Student: The target is protein-lysine methyltransferase METTL21D from Malassezia: MGPNFPEALAIAPQAPSTGADDVAWAHDSADDIAQYGIAGRIWESAFLVESYVHAPSTWTWDPPRTIVGAPQARTILELGSGVGTAGLTTAMALDTRQTHDLIVTDLPDVCPLLARNTRDFHREGVRVHVRPLAWGDQDAARRILHEFRPTHLLCSDLVYFPDLLAPLLHTLLDVTDRVPDAQVVIAYKIRSLTKEQPFWTALGVWFDMAWTQCSTGPDQPLAPFGSHASHFVHKPPCDAQGKPLDDFFVLVAHRKSHTLTWTRPSAPATLLSGMHMVDGLAVPGEGTDTFEWMILSSASDAYLH

The starting minibinder is: SKEAEERFKKIFKEMLAKMLKKAAKLKDEGKTEEEIKKELFKIFKAIKKKYGDLSPSEIKELKHVFERLVKMLL

In silico complex, binder last:
């Protein structure tokens, strides 16, 4: 556990599932956390994913929600699946008139946890696969892409540890180099913006990204998804004192087509500065400030108009 | 107006960029949250002084955004 982990978010199990939800992927335990580390805990953005994919059909989305909904086949590749909560709750929302694939992935040492939690998953038309994928491991990504052609990448609570930010971006680029039309869905909670910002600086260079807005009914205005308690299918995640957590975002990203011919910097700091390589020289890309504008919009309540 | 909004957005962006850089440096140096808040507030005051023609409502919004950003950075 890193030294910047807030005490209120110290590694302890989430509030256990209460009521009718008995499935293995709906709860975590101190034993799983002891064995699998941070991957054994359900992180708060999983509840944002749950709310996103199970939202009532009367809600509208900007940008459009495509990971579930219409009866189209999906191949969903989840990065850093951990317990599997985000991916499996998404799989439960898929339209059964189509055949879908969910590939849940994590480090090889975490895959036994995923295998345990997916063993009893059953939904007609939905196939669940467990595959090892360490971020930055191009060969592991290639093996998955040899078997599957993702329509969507799902990232729930992955932007946190500084030394994993460049590897994470490399994996997103490895996948979208092969499947450039795939939509990346990122559920994110700010925990240490100063440490996390470099990922967003770089992502905006390679990907067009948008902060998801929703309207909860035909007479309701668009609002940032995750900003109101009514956006969550259950109560919003809370801290130890019962106060609702904030700073949740669902970002939808697509690979910029002109970057498909770009060469990546190999040095992590150069990549995370928003550079690409031209004739052996690091050159800044456009879009390094896209996330900053989203943050400022989130912080600003009132321009009257 | 559109021109006033664009100007105000540029001011916010300048403030955020300075706050991010300062907060990252101070966290690296092991400063406390209280020490960091004090240094970030100096940035807010410098921005307010630099753009001395802001209206009272614009100053109120600048301060509100500043406070939200401090929370996000700490």
């Amino acid at each position: 556990m890193g030294p910047n982990f807030p005490e209120a978010l110290a590694i302890a199990p989430q509030a256990p599932s209460t009521g009718a939800d008995d499935v293995a992927w709906a709860h975590d335990s101190a034993d799983d956390i002891a064995q699998y580390g941070i991957a054994g805990r359900i992180w708060e953005s999983a509840f944002l994913v749950e709310s996103y994919v199970h939202a009532p059909s009367t809600w509208t989305w900007d940008p459009p929600r495509t990971i579930v909904g219409a009866p189209q086949a999906r191949t969903i590749l989840e990065l850093g699946s951990g317990v599997g909560t985000a991916g499996l709750t998404t799989a439960m929302a898929l339209d059964t008139r189509q055949t879908h694939d969910l590939i849940v992935t994590d480090l090889p040492d975490v895959c036994p946890l995923l295998a345990r939690n997916t063993r009893d998953f059953h939904r007609e038309g939905v196939r669940v696969h467990v595959r090892p994928l360490a971020w930055g491991d191009q060969d592991a990504a290639r093996r998955i892409l040899h078997e599957f052609r993702p329509t969507h990448l799902l990232c729930s609570d992955l932007v946190y540890f500084p030394d994993l930010l460049a590897p994470l971006l490399h994996t997103l680029l490895d996948v979208t180099d092969r499947v450039p039309d795939a939509q990346v869905v990122i559920a994110y909670k700010i925990r240490s913006l100063t440490k996390e910002q470099p990922f967003w600086t770089a992502l905006g260079v390679w990907f067009d990204m948008a902060w998801t807005q929703c309207s909860t009914g035909p007479d309701q205005p668009l609002a940032p998804f995750g900003s109101h308690a009514s956006h969550f299918v259950h109560k919003p995640p809370c801290d130890a004192q019962g106060k609702p957590l904030d700073d949740f975002f669902v970002l939808v990203a697509h690979r910029k087509s002109h970057t498909l011919t770009w060469t990546r910097p190999s040095a992590p700091a150069t990549l995370l500065s928003g550079m690409h390589m031209v004739d052996g020289l690091a050159v800044p890309g456009e879009g390094t400030d896209t996330f900053e504008w989203m943050i400022l919009s989130s912080a600003s309540d009132a321009y009257l108009h | 107006s559109k021109e006033a909004e664009e100007r105000f957005k540029k001011i916010f962006k300048e403030m955020l960029a300075k706050m991010l850089k300062k907060a990252a440096k101070l966290k690296d140096e092991g400063k406390t949250e209280e020490e960091i808040k004090k240094e970030l507030f100096k940035i807010f005051k410098a921005i307010k002084k630099k753009y001395g023609d802001l209206s009272p409502s614009e100053i109120k919004e600048l301060k509100h955004v500043f406070e939200r950003l401090v929370k996000m950075l700490l």

Tutor: All structures and outcomes here are computed predictions, untested by experiment.

Student: What does L16I do to the binder?

Tutor: L16, in helix 1, rests against target E292 and L296. Predicted binding is greatly reduced. No reliable pose emerges, but isoleucine's branch near the backbone may fit poorly here.

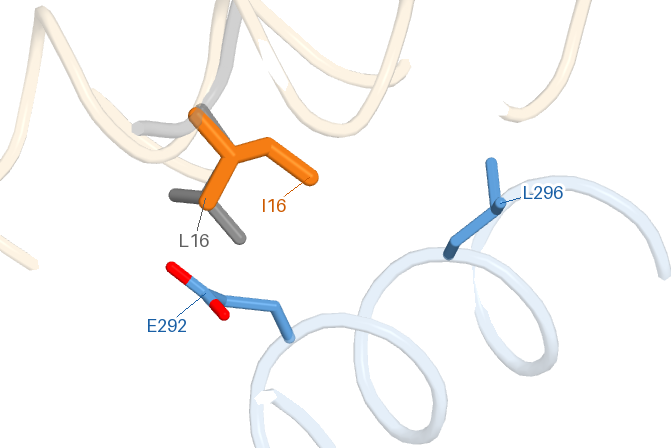
L16I beside target E292 and L296, with the old side chain gray, the new orange and target residues blue. Throughout, dashed lines are the polar contacts of just the one model drawn; some don't hold up in repeat predictions, and the text doesn't count them.

Student: And V65F?

Tutor: V65, in helix 3, touches target A299 and S300. Predicted binding is sharply reduced, with no dependable placement. A phenyl ring is probably too bulky.

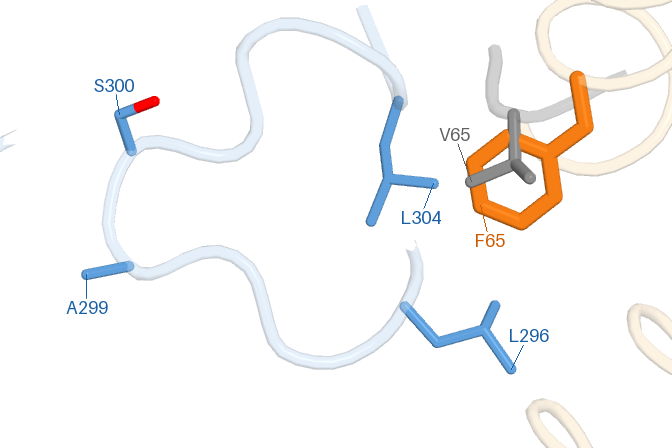
V65F with target L296, A299, S300 and L304.

Student: What about F12K?

Tutor: F12, in helix 1, lies against target L296 and Y303. Predicted binding is greatly improved, making this the running best. K12 hydrogen-bonds to target S300, while binder K13 gains a salt bridge to target E292, though some other contacts disappear. A flexible chain with a polar tip seems to suit this spot better than a ring.

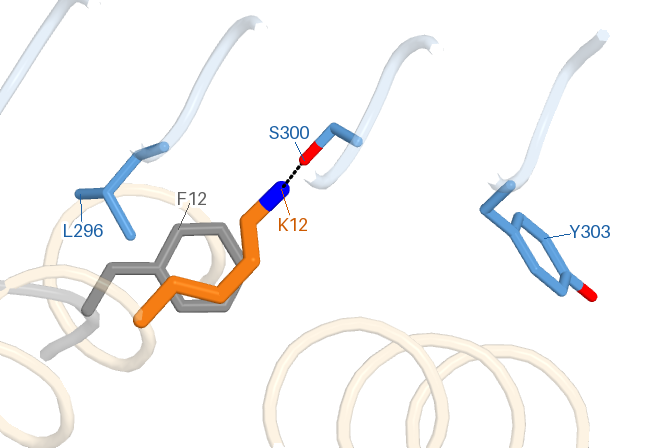
F12K with target L296, S300 and Y303.

Student: How does L16H+A23G+R68E fare?

Tutor: L16 touches target E292 and L296, A23 meets target T194, and R68 pairs with target D246 and D247. Predicted binding is greatly reduced, and the pose is uncertain. Glutamate facing two aspartates could be repelled, but the swaps cannot be separated.

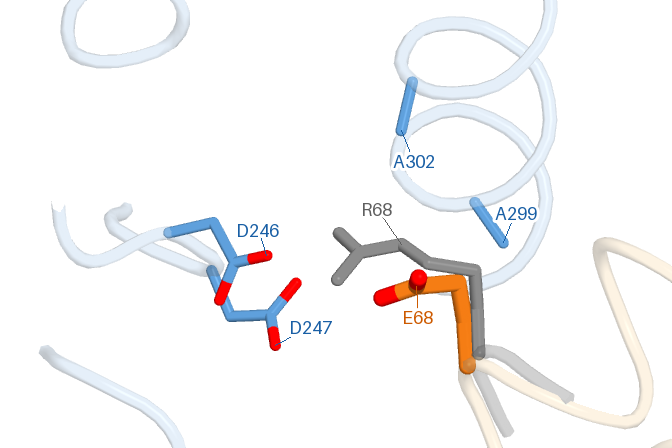
R68E laid onto the earlier pose, near target D246 and D247.

Student: And K60H+L69M+L74V?

Tutor: In helix 3, K60 grazes target Y303, and L69 target I295 and L296; terminal L74 brushes target R191 and S192. Predicted binding is strongly reduced. H60 hydrogen-bonds to Y303 and M69 meets I295, but V74 has no lasting contact, and binder L73 loses a backbone hydrogen bond to target T194. Loosening the tail may outweigh the gains.

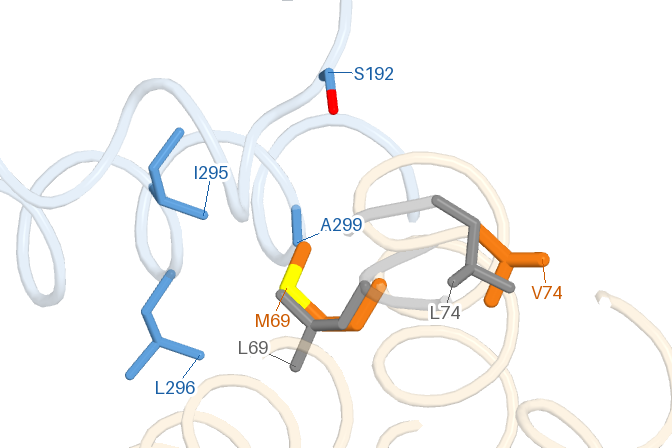
L69M+L74V with target S192, I295, L296 and A299.

Student: What happens with K27M+K63L?

Tutor: K27, in helix 1, hydrogen-bonds to target S192 and touches T194; K63, in helix 3, has no steady target partner. Predicted binding is improved, so both swaps carry forward. M27 lies against target T194 and K195, and the backbones of binder L73 and target T194 now bond. L63 stays off the interface, so M27 seems the likelier contributor, though neither is tested alone.

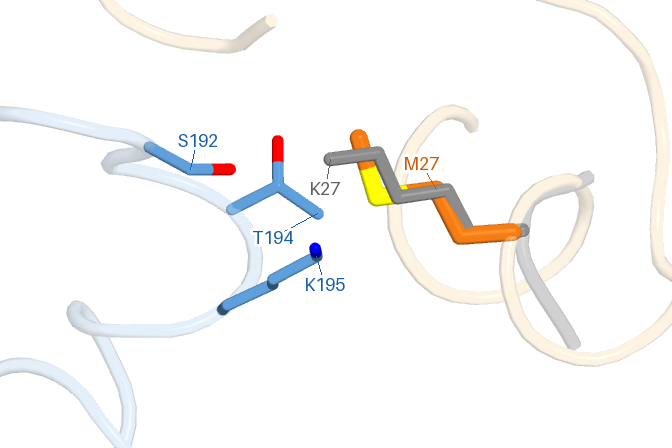
K27M with target S192, T194 and K195.

Student: And E61V+L69I+L74D?

Tutor: E61, in helix 3, touches target Y303; L69 skims target I295, L296 and A299, and L74 target R191 and S192. Predicted binding is greatly reduced. Without a trustworthy pose, the contacts cannot explain why.

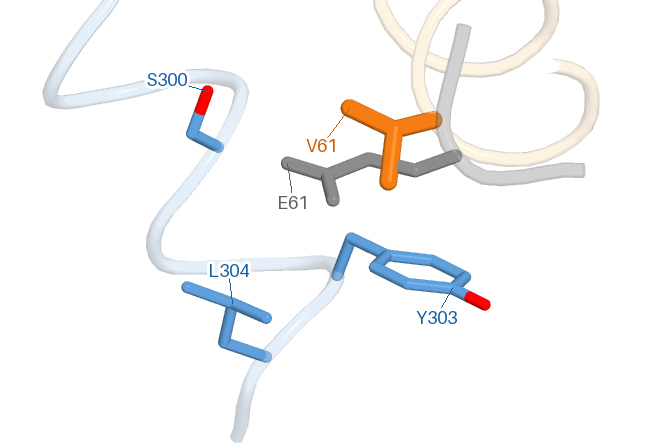
E61V laid onto the earlier pose, near target S300, Y303 and L304.

Student: What does K13L do?

Tutor: K13, in helix 1, forms salt bridges with target D289 and E292 and lies along W293 and L296. Predicted binding is reduced. Leucine keeps those two hydrophobic contacts but loses both bridges, suggesting that positive charge helps here.

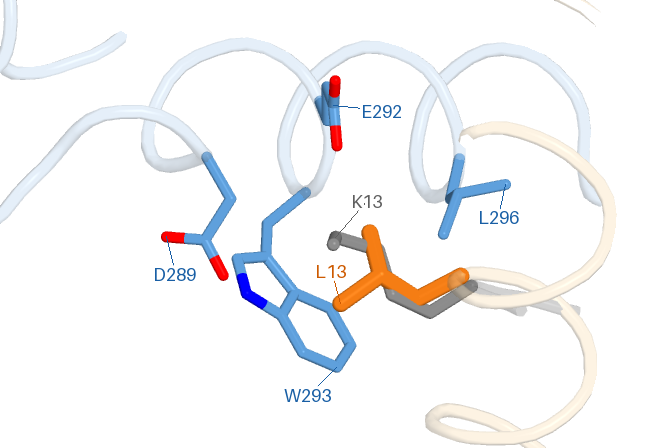
K13L with target D289, E292, W293 and L296.

Student: How about A23M+M27H?

Tutor: Both helix 1 residues touch target T194, and M27 also reaches target K195. Predicted binding is sharply reduced, leaving no convincing pose. Methionine may crowd position 23, though histidine could also contribute.

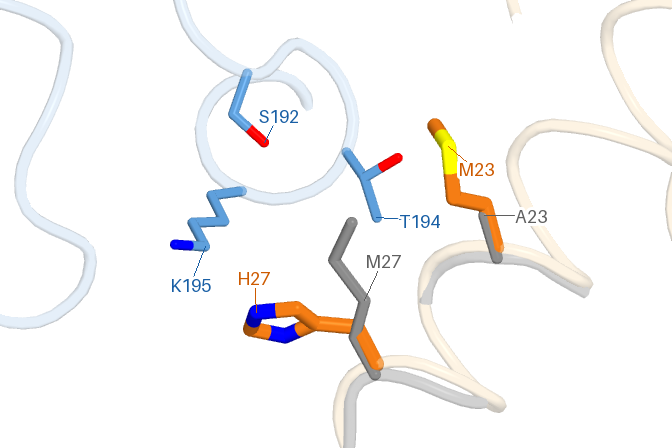
A23M+M27H laid onto the earlier pose, near target S192, T194 and K195.

Student: And K13D+R68V+L73A?

Tutor: K13 pairs with target D289 and E292, and R68 with target D247. L73, ending helix 3, touches target L193 and makes backbone hydrogen bonds to S192 and T194. Predicted binding is greatly reduced, with placement unresolved. Losing two positive charges near acids, adding a negative one and trimming leucine could all hurt.

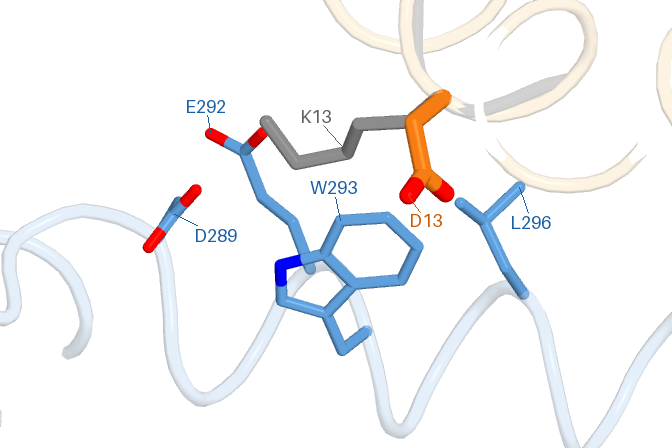
K13D laid onto the earlier pose, near target D289 and E292.

Student: What about K13R+A17H+L73T?

Tutor: K13 and L73 have those same contacts, while A17, in helix 1, only grazes target E292. Predicted binding is essentially unchanged, so the running best stays. R13 keeps both bridges, H17 hydrogen-bonds to E292, and T73 keeps a backbone bond to target T194 but loses S192 and L193. Gains and losses may cancel.

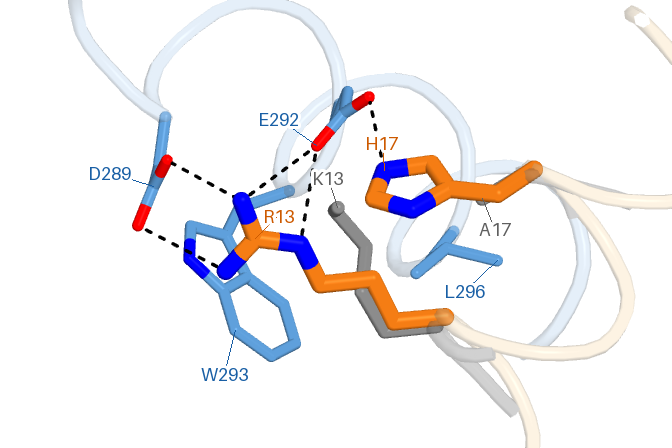
K13R+A17H with target D289, E292, W293 and L296.

Student: And L73G alone?

Tutor: L73 holds the target's S192 to T194 stretch. With glycine, predicted binding is strongly reduced, and no reliable pose appears. Glycine offers target L193 no side chain, and its flexibility may fray the helix end that makes the backbone bonds.

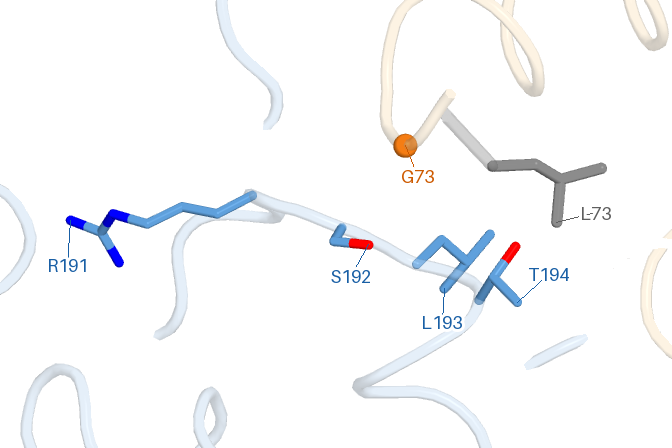
L73G with target R191, S192, L193 and T194.

Student: How does A17R+H64V+L73M fare?

Tutor: A17 brushes target E292, H64 in helix 3 touches target Y303, and L73 holds that same stretch. Predicted binding is improved, and this design becomes the running best. R17 forms a salt bridge with E292, while binder K13 loses its own to that residue. V64 contacts target A302 and Y303; M73 retains target L193 and backbone bonds to S192 and T194. The new pairing and packing may both help, but no swap is isolated.

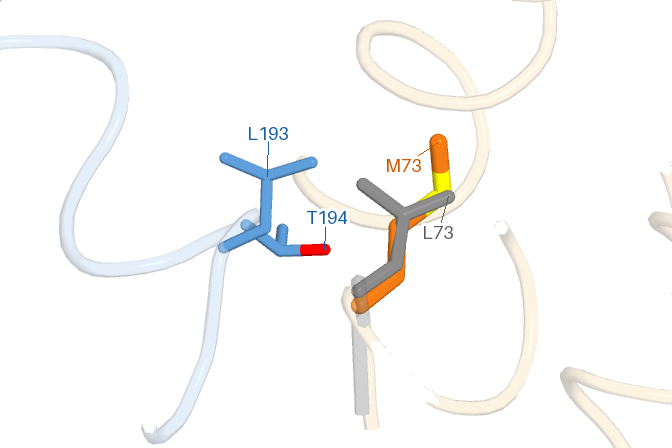
L73M with target L193 and T194.

Student: And K13R+K60G+V64I?

Tutor: K13 pairs with target D289 and touches E292 and W293. K60 and V64 meet target Y303, with V64 also reaching A302. Predicted binding is about unchanged, and the swaps are not kept. R13 touches only E292, G60 has no stable contact, and I64 grazes target A299. The contacts don't explain why these losses cost so little.

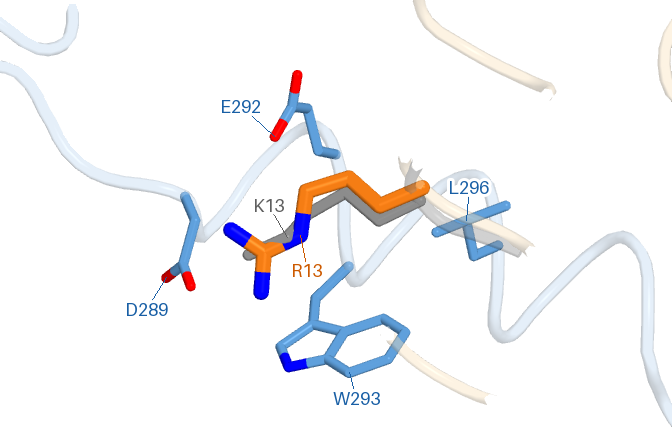
K13R with target D289, E292, W293 and L296.

Student: What does A23L do?

Tutor: A23 sits against target T194. Predicted binding is greatly reduced, with no dependable pose. Together with the design containing A23M, this suggests little room for a large side chain.

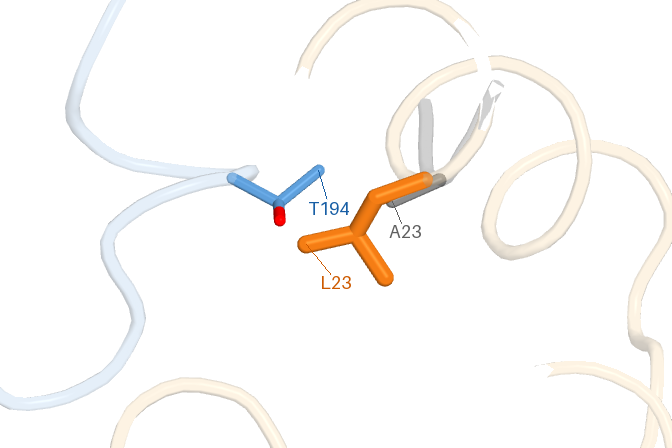
A23L laid onto the earlier pose, beside target T194.

Student: And L20P+L69M?

Tutor: L20 contacts target L193 and Q197, and L69 target A299. Predicted binding is sharply reduced, and placement is uncertain. Proline probably distorts helix 1, although L69M also appears in an earlier poor design.

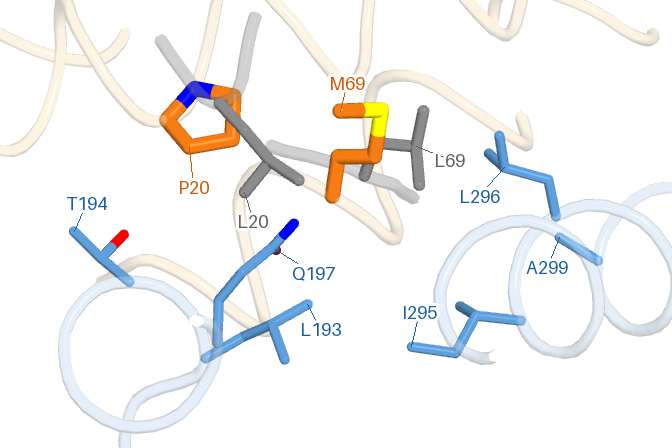
L20P+L69M with target L193, Q197, I295 and A299.

Student: Which design ranks highest overall?

Tutor: The one carrying F12K+A17R+K27M+K63L+H64V+L73M, with a confidently modelled interface and predicted binding greatly improved over the start: SKEAEERFKKIKKEMLRKMLKKAAKLMDEGKTEEEIKKELFKIFKAIKKKYGDLSPSEIKELLVVFERLVKMML

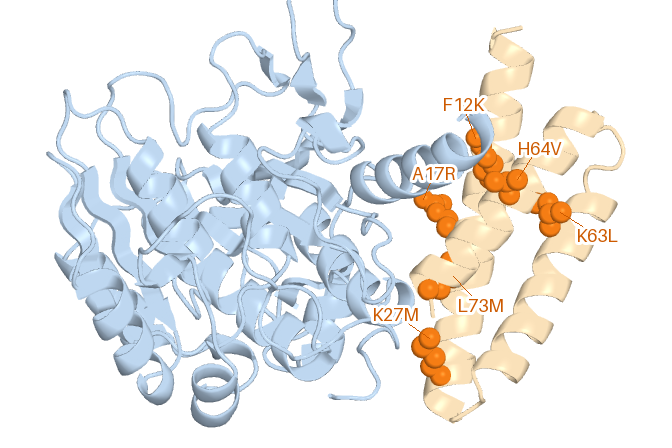
The final complex, with the target pale blue, the binder pale orange and side chains differing from the start as orange spheres.

Student: So what does this target want from a binder?

Tutor: The predictions favor positive side chains facing its acids: binder K13 and R17 at target D289 and E292, and binder R68 at target D246 and D247. Of these, only position 13 is tested alone. At binder position 12, they strongly prefer lysine, reaching target S300, to phenylalanine.

They also favor closely fitted nonpolar residues on the binder: leucine at 16 and probably 20, small alanine at 23, compact valine at 65, and leucine or methionine at 73, against target L193 with the neighboring backbone bonds intact. Binder M27 and V64 have support only in combination.

They argue against bulk at 23 or 65, isoleucine at 16, glycine at 73 and losing the charge at 13, and, less directly, against proline within helix 1 or acids facing the target's acidic patches.